# Side-chain replacements in an antibody Fv against a Chloroflexota thioredoxin-like protein

The target was a thioredoxin-like fold domain-containing protein from Chloroflexota.

Target sequence, its residues named without a prefix: MLPLRVYVSATCTVCKYTYELIERLRTIRPDYPVEVIDLDQDSSKRPAFVFGTPTYVVGETVIALGNPELSTLLAWLDHIARVSI

Starting Fv, with heavy (H:) and light (L:) chains each numbered sequentially: VH: DVQLQESGPSLVKPSQTLSLTCSVTGDSDTYSSWSWIRKFPGNRLEYMGYVNYSGKTRYNPSLKSRISITRDTSKNQYYLDLNSVTTEDTATYYCANNPTGYWGQGTLVTVSA VL: DIVLTQSPATLSVTPGNSVSLSCRASQSVLMYLHWYQQKSHESPRLLIKFADSRVSGIPSRFSGSGSGTDFTLSINSVETEDFGMYFCQQRSSFPYTFGGGTKLEIK

A model of the two together, with the target as the first chain:
Amino acid sequence: MLPLRVYVSATCTVCKYTYELIERLRTIRPDYPVEVIDLDQDSSKRPAFVFGTPTYVVGETVIALGNPELSTLLAWLDHIARVSI
Amino acid sequence: DVQLQESGPSLVKPSQTLSLTCSVTGDSDTYSSWSWIRKFPGNRLEYMGYVNYSGKTRYNPSLKSRISITRDTSKNQYYLDLNSVTTEDTATYYCANNPTGYWGQGTLVTVSA
Amino acid sequence: DIVLTQSPATLSVTPGNSVSLSCRASQSVLMYLHWYQQKSHESPRLLIKFADSRVSGIPSRFSGSGSGTDFTLSINSVETEDFGMYFCQQRSSFPYTFGGGTKLEIK
């Protein structure tokens, strides 16, 4: 499966909800690879198409700008897992 | 408001299976998961594992194949089985809810011949 | 496994004074560091989640800071009900792990 990459930064006030959303996601889908990327710690990993935080990405596709609802995020990952395999 | 209560025997003999129940009331979160954590004498805490809302489990590798966490969603009950216990398994056992962070009161289990 | 080292092991304080408790991780846990309080004969109580977010109902004298590997729980003007054990927990990498605790005691 292509990993979910979630880009965050220290200046992102709503990224506190991002961390909670991802913790819950890791508990619900322990099989889905998730990578949280802090742009203040590792700016070299920033893709050209990521302009803000939080940004949720699979491959080169931005699937969310800002924090989605947990149910919406789970539905996207279920769909992506079906088409990625 | 989520309330959790652990129940089960307080004394188990070595080599037996330790079996505990977590009874839950007040949970309204569709995506909750339920954990077992134990506290050894000397205040060391160990995260044992969890079962999530879909029935998937994850176990601390330190417990290897000795641990099983199961559930009965119709009763809102979650179960811990720990096989082949030794005196090193003497601890207070807690169940806990994610994401609320609420823990039960804990139950002391002593493993002794 | 990620090791969390809490210091000091014991902290003696007179009520009204302020204290800071340290938790250091063996590798980065980002913001996935949570603080619990456990008073004698009680279950643990979540105080701070995600390093610095105080849980609803927790007094404002409790605050958390840090990210990555170095984390601090601060108690401004300690009250008599604050004495007990304090544990940090990381939930960045499974198995989730706890620190060894800091005992906060009177004097």

All structures, and all verdicts on binding, were computed rather than measured.

## 1. L:Leu30Gln

L:Leu30Gln, in CDR-L1, was predicted to make the Fv bind better, and this design became the baseline. Leucine had rested against Val36, in a target strand, whereas glutamine hydrogen-bonded to that residue's backbone. An exposed strand backbone offers polar partners, which probably suited the amide. Elsewhere, H:Lys56 gained contact with Pro30.

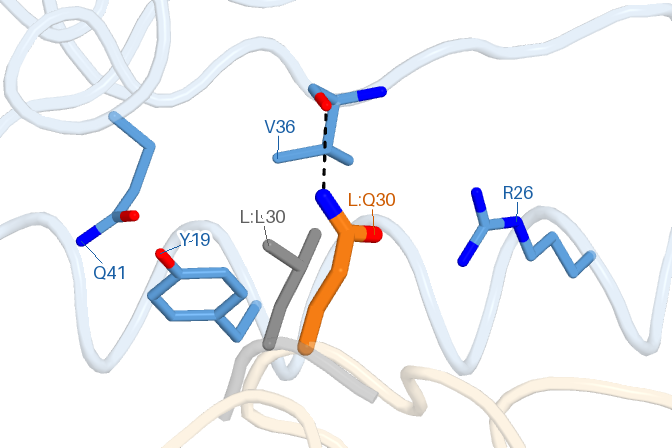
L:Leu30Gln beside Tyr19, Arg26, Val36 and Gln41, with the old side chain gray, the new one orange and target residues blue. Throughout, dashed lines are the polar contacts of just the one model drawn; the text goes by what most predictions agree on, which may be fewer bonds.

## 2. H:Asn98Asp

With H:Asn98Asp, in CDR-H3, the binder likely ranked alongside the baseline, which was kept. Asparagine had only grazed Glu23 and Thr27, and aspartate made no lasting contact, so little seemed at stake here. L:Tyr32 also lost its hydrogen bond to the Tyr19 backbone, without evident cost.

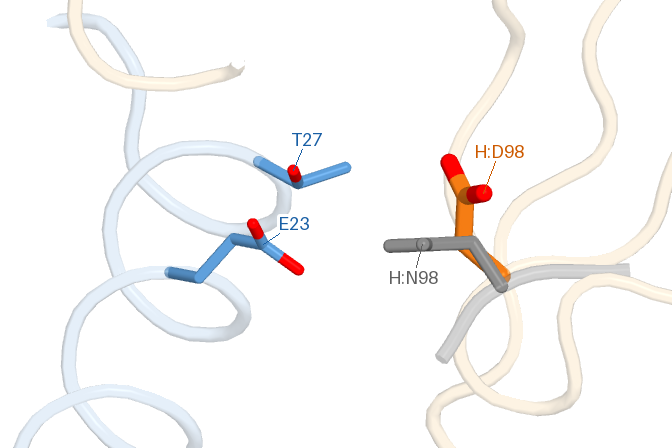
H:Asn98Asp with Glu23 and Thr27.

## 3. H:Asn52Lys + H:Tyr53Asn

For H:Asn52Lys + H:Tyr53Asn, in CDR-H2, the predicted outcome was a large loss of affinity, and the pair was rejected. H:Asn52 had hydrogen-bonded to the backbones of Thr27 and Ile28, while H:Tyr53 lay against Ile28. The variant could not be placed reliably on the target. Losing the short amide's bonds might explain this, but neither replacement was tested alone.

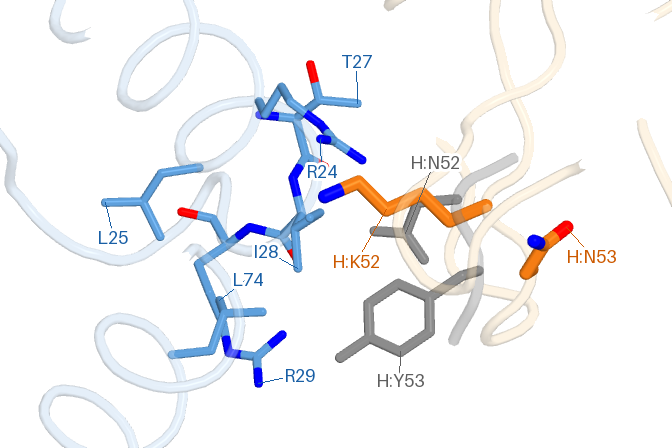
H:Asn52Lys + H:Tyr53Asn, laid onto the earlier design's pose, near Thr27, Ile28 and Arg29.

## 4. H:Lys56Ile + L:Ser92Asn

The modelled interaction of the H:Lys56Ile + L:Ser92Asn variant gained strength, making it the new baseline. In CDR-H2, isoleucine kept lysine's contact with Pro30 but gave up its salt bridge to Asp31. In CDR-L3, asparagine brushed Arg26 as lightly as serine had, and elsewhere L:Asp52 lost its salt bridge to Lys16. A nonpolar side chain may have suited the proline ring, though the contacts did not explain the gain and neither replacement could be credited separately.

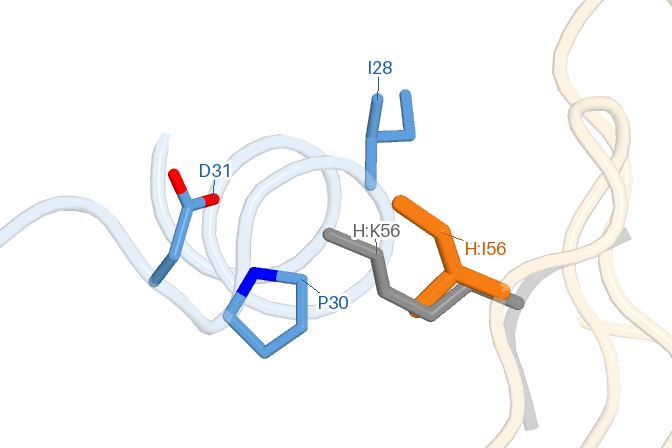
H:Lys56Ile with Ile28, Pro30 and Asp31.

## 5. L:Arg91Lys

L:Arg91Lys, in CDR-L3, made no appreciable difference to predicted complex formation and was not adopted. Like arginine, lysine lay against Glu23 and formed a salt bridge with it. Either long, positive side chain apparently served this acidic helix residue.

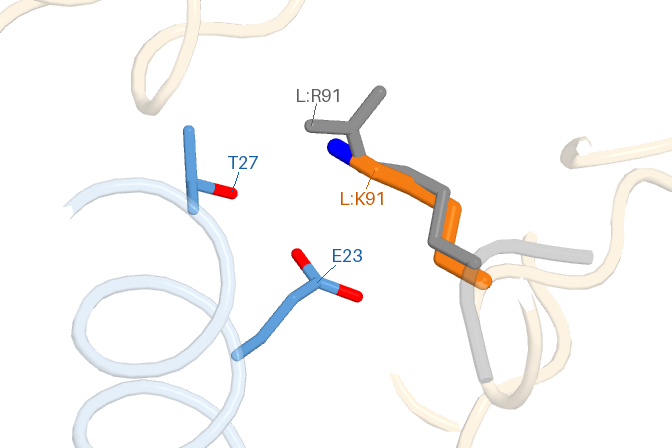
L:Arg91Lys with Glu23 and Thr27.

## 6. L:Phe50Gly

L:Phe50Gly, in CDR-L2, was predicted to make the Fv bind far worse and was discarded. The phenyl ring had covered Tyr19, Glu20 and Glu23 along the target helix, and glycine held no stable contact. Removing the side chain probably left that surface uncovered, and may also have loosened the loop.

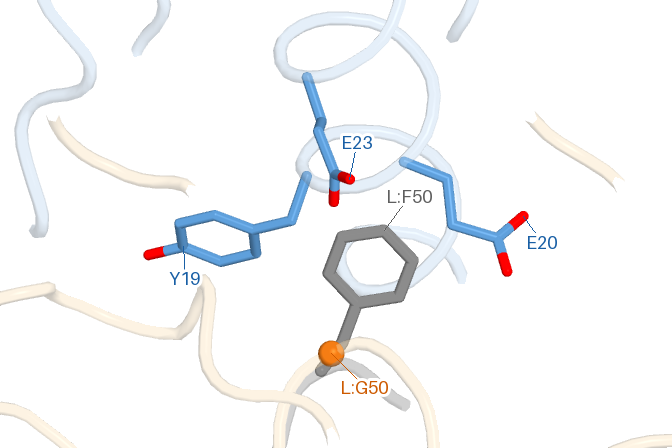
L:Phe50Gly with Tyr19, Glu20 and Glu23.

## 7. H:Asn98Gln

With H:Asn98Gln, the binder likely ranked level with the baseline, which stayed. The longer amide reached Thr27 and hydrogen-bonded to it, where asparagine had hardly made contact. A new hydrogen bond need not pay off, since both partners must give up bonds to water.

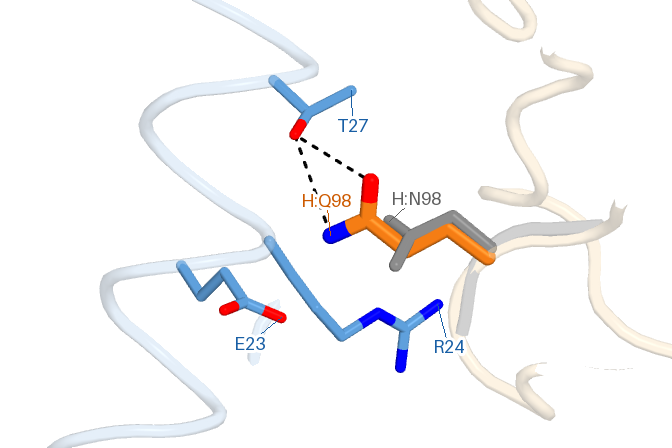
H:Asn98Gln with Glu23, Arg24 and Thr27.

## 8. H:Tyr31Phe + H:Ile56Val

For H:Tyr31Phe + H:Ile56Val, the prediction was essentially unchanged affinity, and neither was retained. In CDR-H1, phenylalanine sat against Ile28, Leu70, Ser71 and Leu74 just as tyrosine had, and valine still met Pro30. These largely nonpolar contacts seemed to need neither the hydroxyl nor isoleucine's extra carbon.

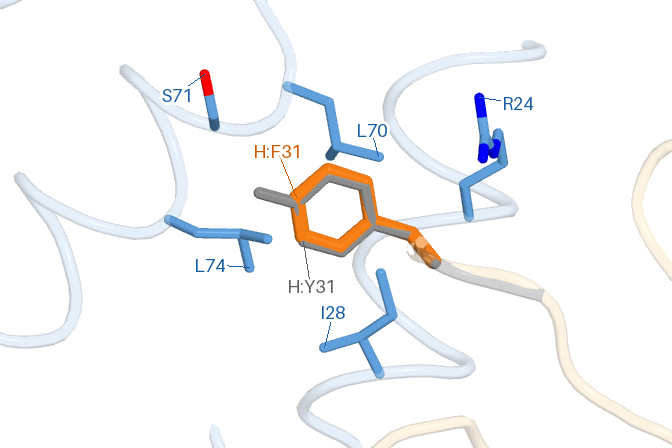
H:Tyr31Phe with Ile28, Leu70, Ser71 and Leu74.

## 9. H:Asp29Glu + H:Pro99Asp

The H:Asp29Glu + H:Pro99Asp variant kept about the modelled strength of the baseline and did not displace it. Glutamate preserved the CDR-H1 salt bridge to Arg24. In CDR-H3, aspartate exchanged proline's packing against Arg24 for another salt bridge, and L:Asp52 paired with Lys16 again. The cost of stripping water from the charges may have offset the added attraction.

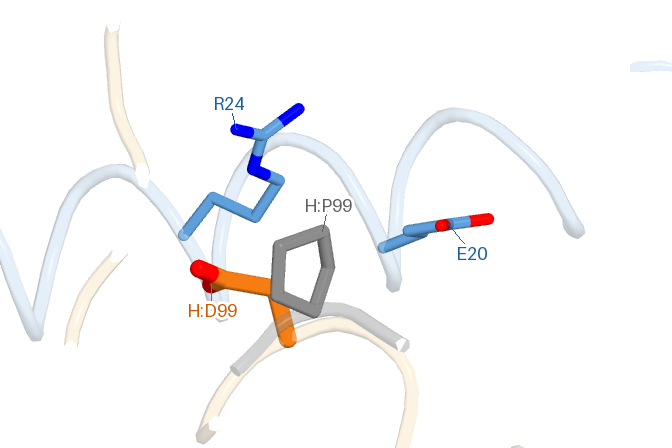
H:Pro99Asp with Glu20 and Arg24.

## 10. L:Phe50Met + L:Tyr96Phe

The predicted consequence of L:Phe50Met + L:Tyr96Phe for complex formation was a large loss, so both were dropped. Methionine still lay against Tyr19, Glu20 and Glu23, and L:Phe96, in CDR-L3, skimmed Thr27 as tyrosine had. The contacts therefore did not explain the result. Methionine's flexibility or the missing hydroxyl could have been responsible.

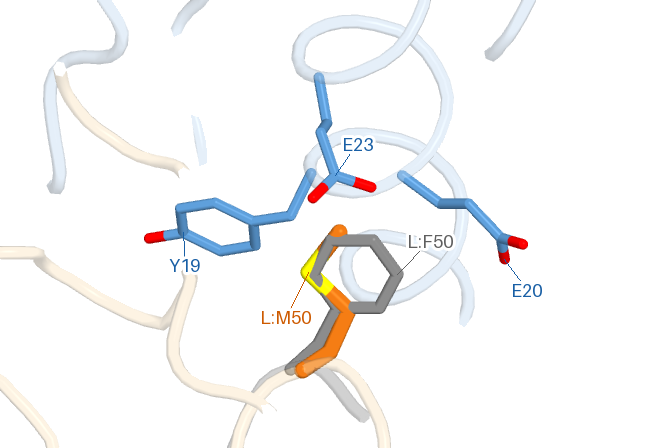
L:Phe50Met with Tyr19, Glu20 and Glu23.

## 11. H:Tyr50Arg

H:Tyr50Arg, in CDR-H2, was predicted to make the Fv bind much more weakly and was rejected. Tyrosine had both packed against Thr27 and hydrogen-bonded to its backbone. Arginine kept only the packing, and H:Arg58 lost contact with Pro30. A flexible, charged side chain was probably a poor substitute for a rigid ring that positioned a hydroxyl.

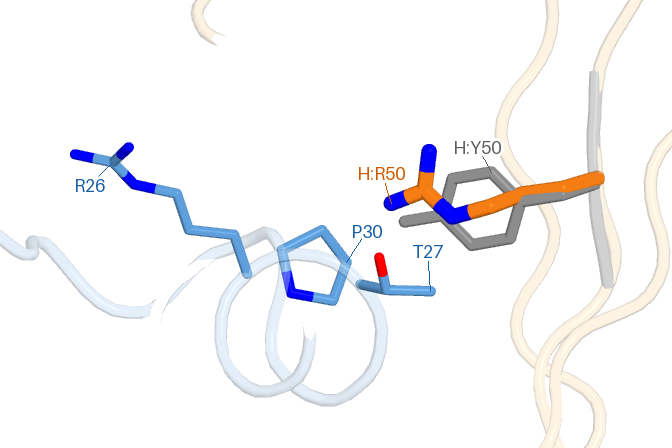
H:Tyr50Arg with Arg26, Thr27 and Pro30.

## 12. H:Tyr53Pro

With H:Tyr53Pro, the binder likely ranked about even with the baseline, which remained in place. Proline maintained the contact with Ile28. H:Asn52 gained packing against Thr27 and Ile28, while H:Ile56 lost touch with Pro30. An aromatic ring thus appeared dispensable here, which hinted, without proof, that H:Asn52Lys had been the more damaging replacement in design 3.

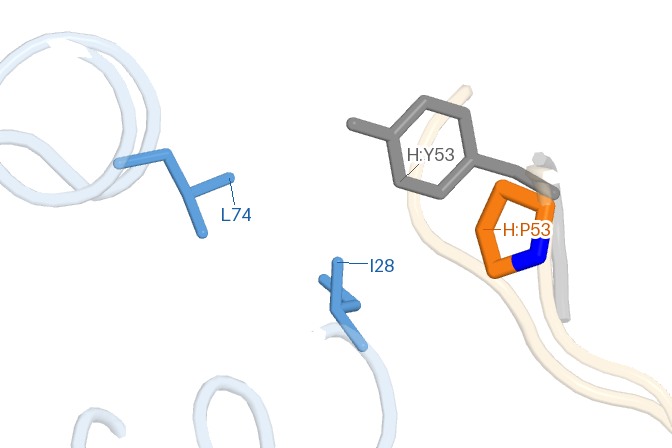
H:Tyr53Pro with Ile28 and Leu74.

## 13. L:Tyr32Phe

For L:Tyr32Phe, in CDR-L1, the predicted outcome was a gain of affinity, and it was carried forward into the baseline. Tyrosine had packed against Tyr19 and Glu23 and hydrogen-bonded to the Tyr19 backbone. Phenylalanine lost that bond but extended the packing to Ile22 and Val36. Without its hydroxyl, the ring presumably settled more fully into this nonpolar patch between helix and strand.

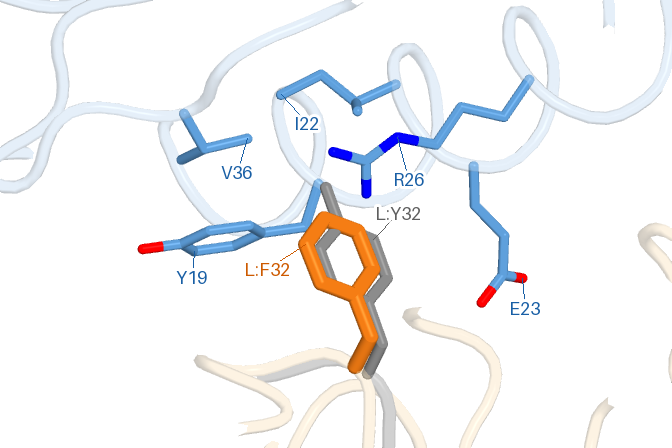
L:Tyr32Phe with Tyr19, Ile22, Glu23 and Val36.

## 14. L:Phe50Leu

The modelled interaction of the L:Phe50Leu variant roughly matched that of the baseline, so phenylalanine stayed. Leucine kept Tyr19 and Glu20, traded contact with Glu23 for Lys16, and hydrogen-bonded to Lys16 through its own backbone. L:Gln30 also gained packing against Val36. Set beside the glycine result, this suggested a need for well-fitting nonpolar bulk, aromatic or not.

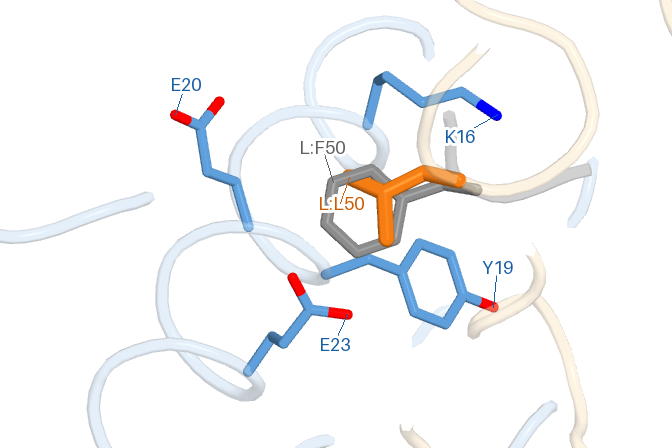
L:Phe50Leu with Lys16, Tyr19, Glu20 and Glu23.

## 15. H:Tyr31Arg

H:Tyr31Arg had little predicted consequence for complex formation and was not kept. Arginine retained contact with Ile28, Leu70 and Leu74, lost Ser71, and made a hydrogen bond from its backbone to Arg24. L:Gln30 again picked up packing against Val36. Arginine's long hydrocarbon stem probably stood in for the ring.

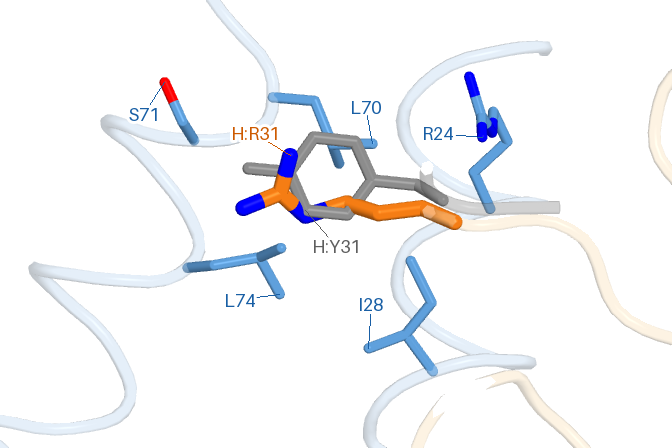
H:Tyr31Arg with Arg24, Ile28, Leu70, Ser71 and Leu74.

## The best design and what the target favored

Design 13 was the best overall, combining L:Leu30Gln + H:Lys56Ile + L:Ser92Asn + L:Tyr32Phe. It was predicted to bind far better than the starting Fv, with a confidently modelled interface.

Its sequence was: VH: DVQLQESGPSLVKPSQTLSLTCSVTGDSDTYSSWSWIRKFPGNRLEYMGYVNYSGITRYNPSLKSRISITRDTSKNQYYLDLNSVTTEDTATYYCANNPTGYWGQGTLVTVSA VL: DIVLTQSPATLSVTPGNSVSLSCRASQSVQMFLHWYQQKSHESPRLLIKFADSRVSGIPSRFSGSGSGTDFTLSINSVETEDFGMYFCQQRNSFPYTFGGGTKLEIK

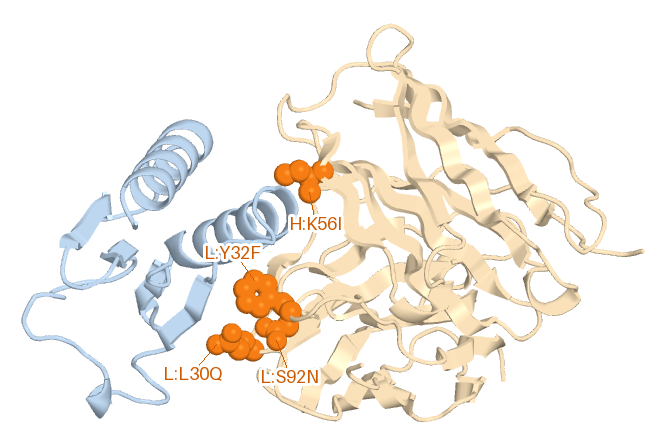
The whole final complex, with the target pale blue, the binder pale orange and side chains that differ from the start as orange spheres.

On the light chain, the predictions favored nonpolar cover for the helix around Tyr19: phenylalanine at L:32, and phenylalanine or leucine at L:50. They also favored glutamine at L:30, within reach of the Val36 backbone. Arginine or lysine at L:91 paired with Glu23. The bonds from L:His34 to Glu23, L:Lys49 to Glu20 and L:Asp52 to Lys16 were not tested by replacement.

On the heavy chain, the predictions favored keeping H:Tyr50 and probably H:Asn52, which hydrogen-bonded to the target backbone around Thr27 and Ile28. Isoleucine or valine at H:56 suited Pro30, and either acidic residue at H:29 paired with Arg24. Tyrosine, phenylalanine or arginine at H:31 covered Ile28, Leu70 and Leu74, while H:53 accepted proline and H:98 tolerated both polar alternatives.

The predictions argued against glycine at L:50, arginine at H:50, and the pairs H:Asn52Lys + H:Tyr53Asn and L:Phe50Met + L:Tyr96Phe. Designs that added polar contacts at H:98 or H:99 brought no predicted benefit.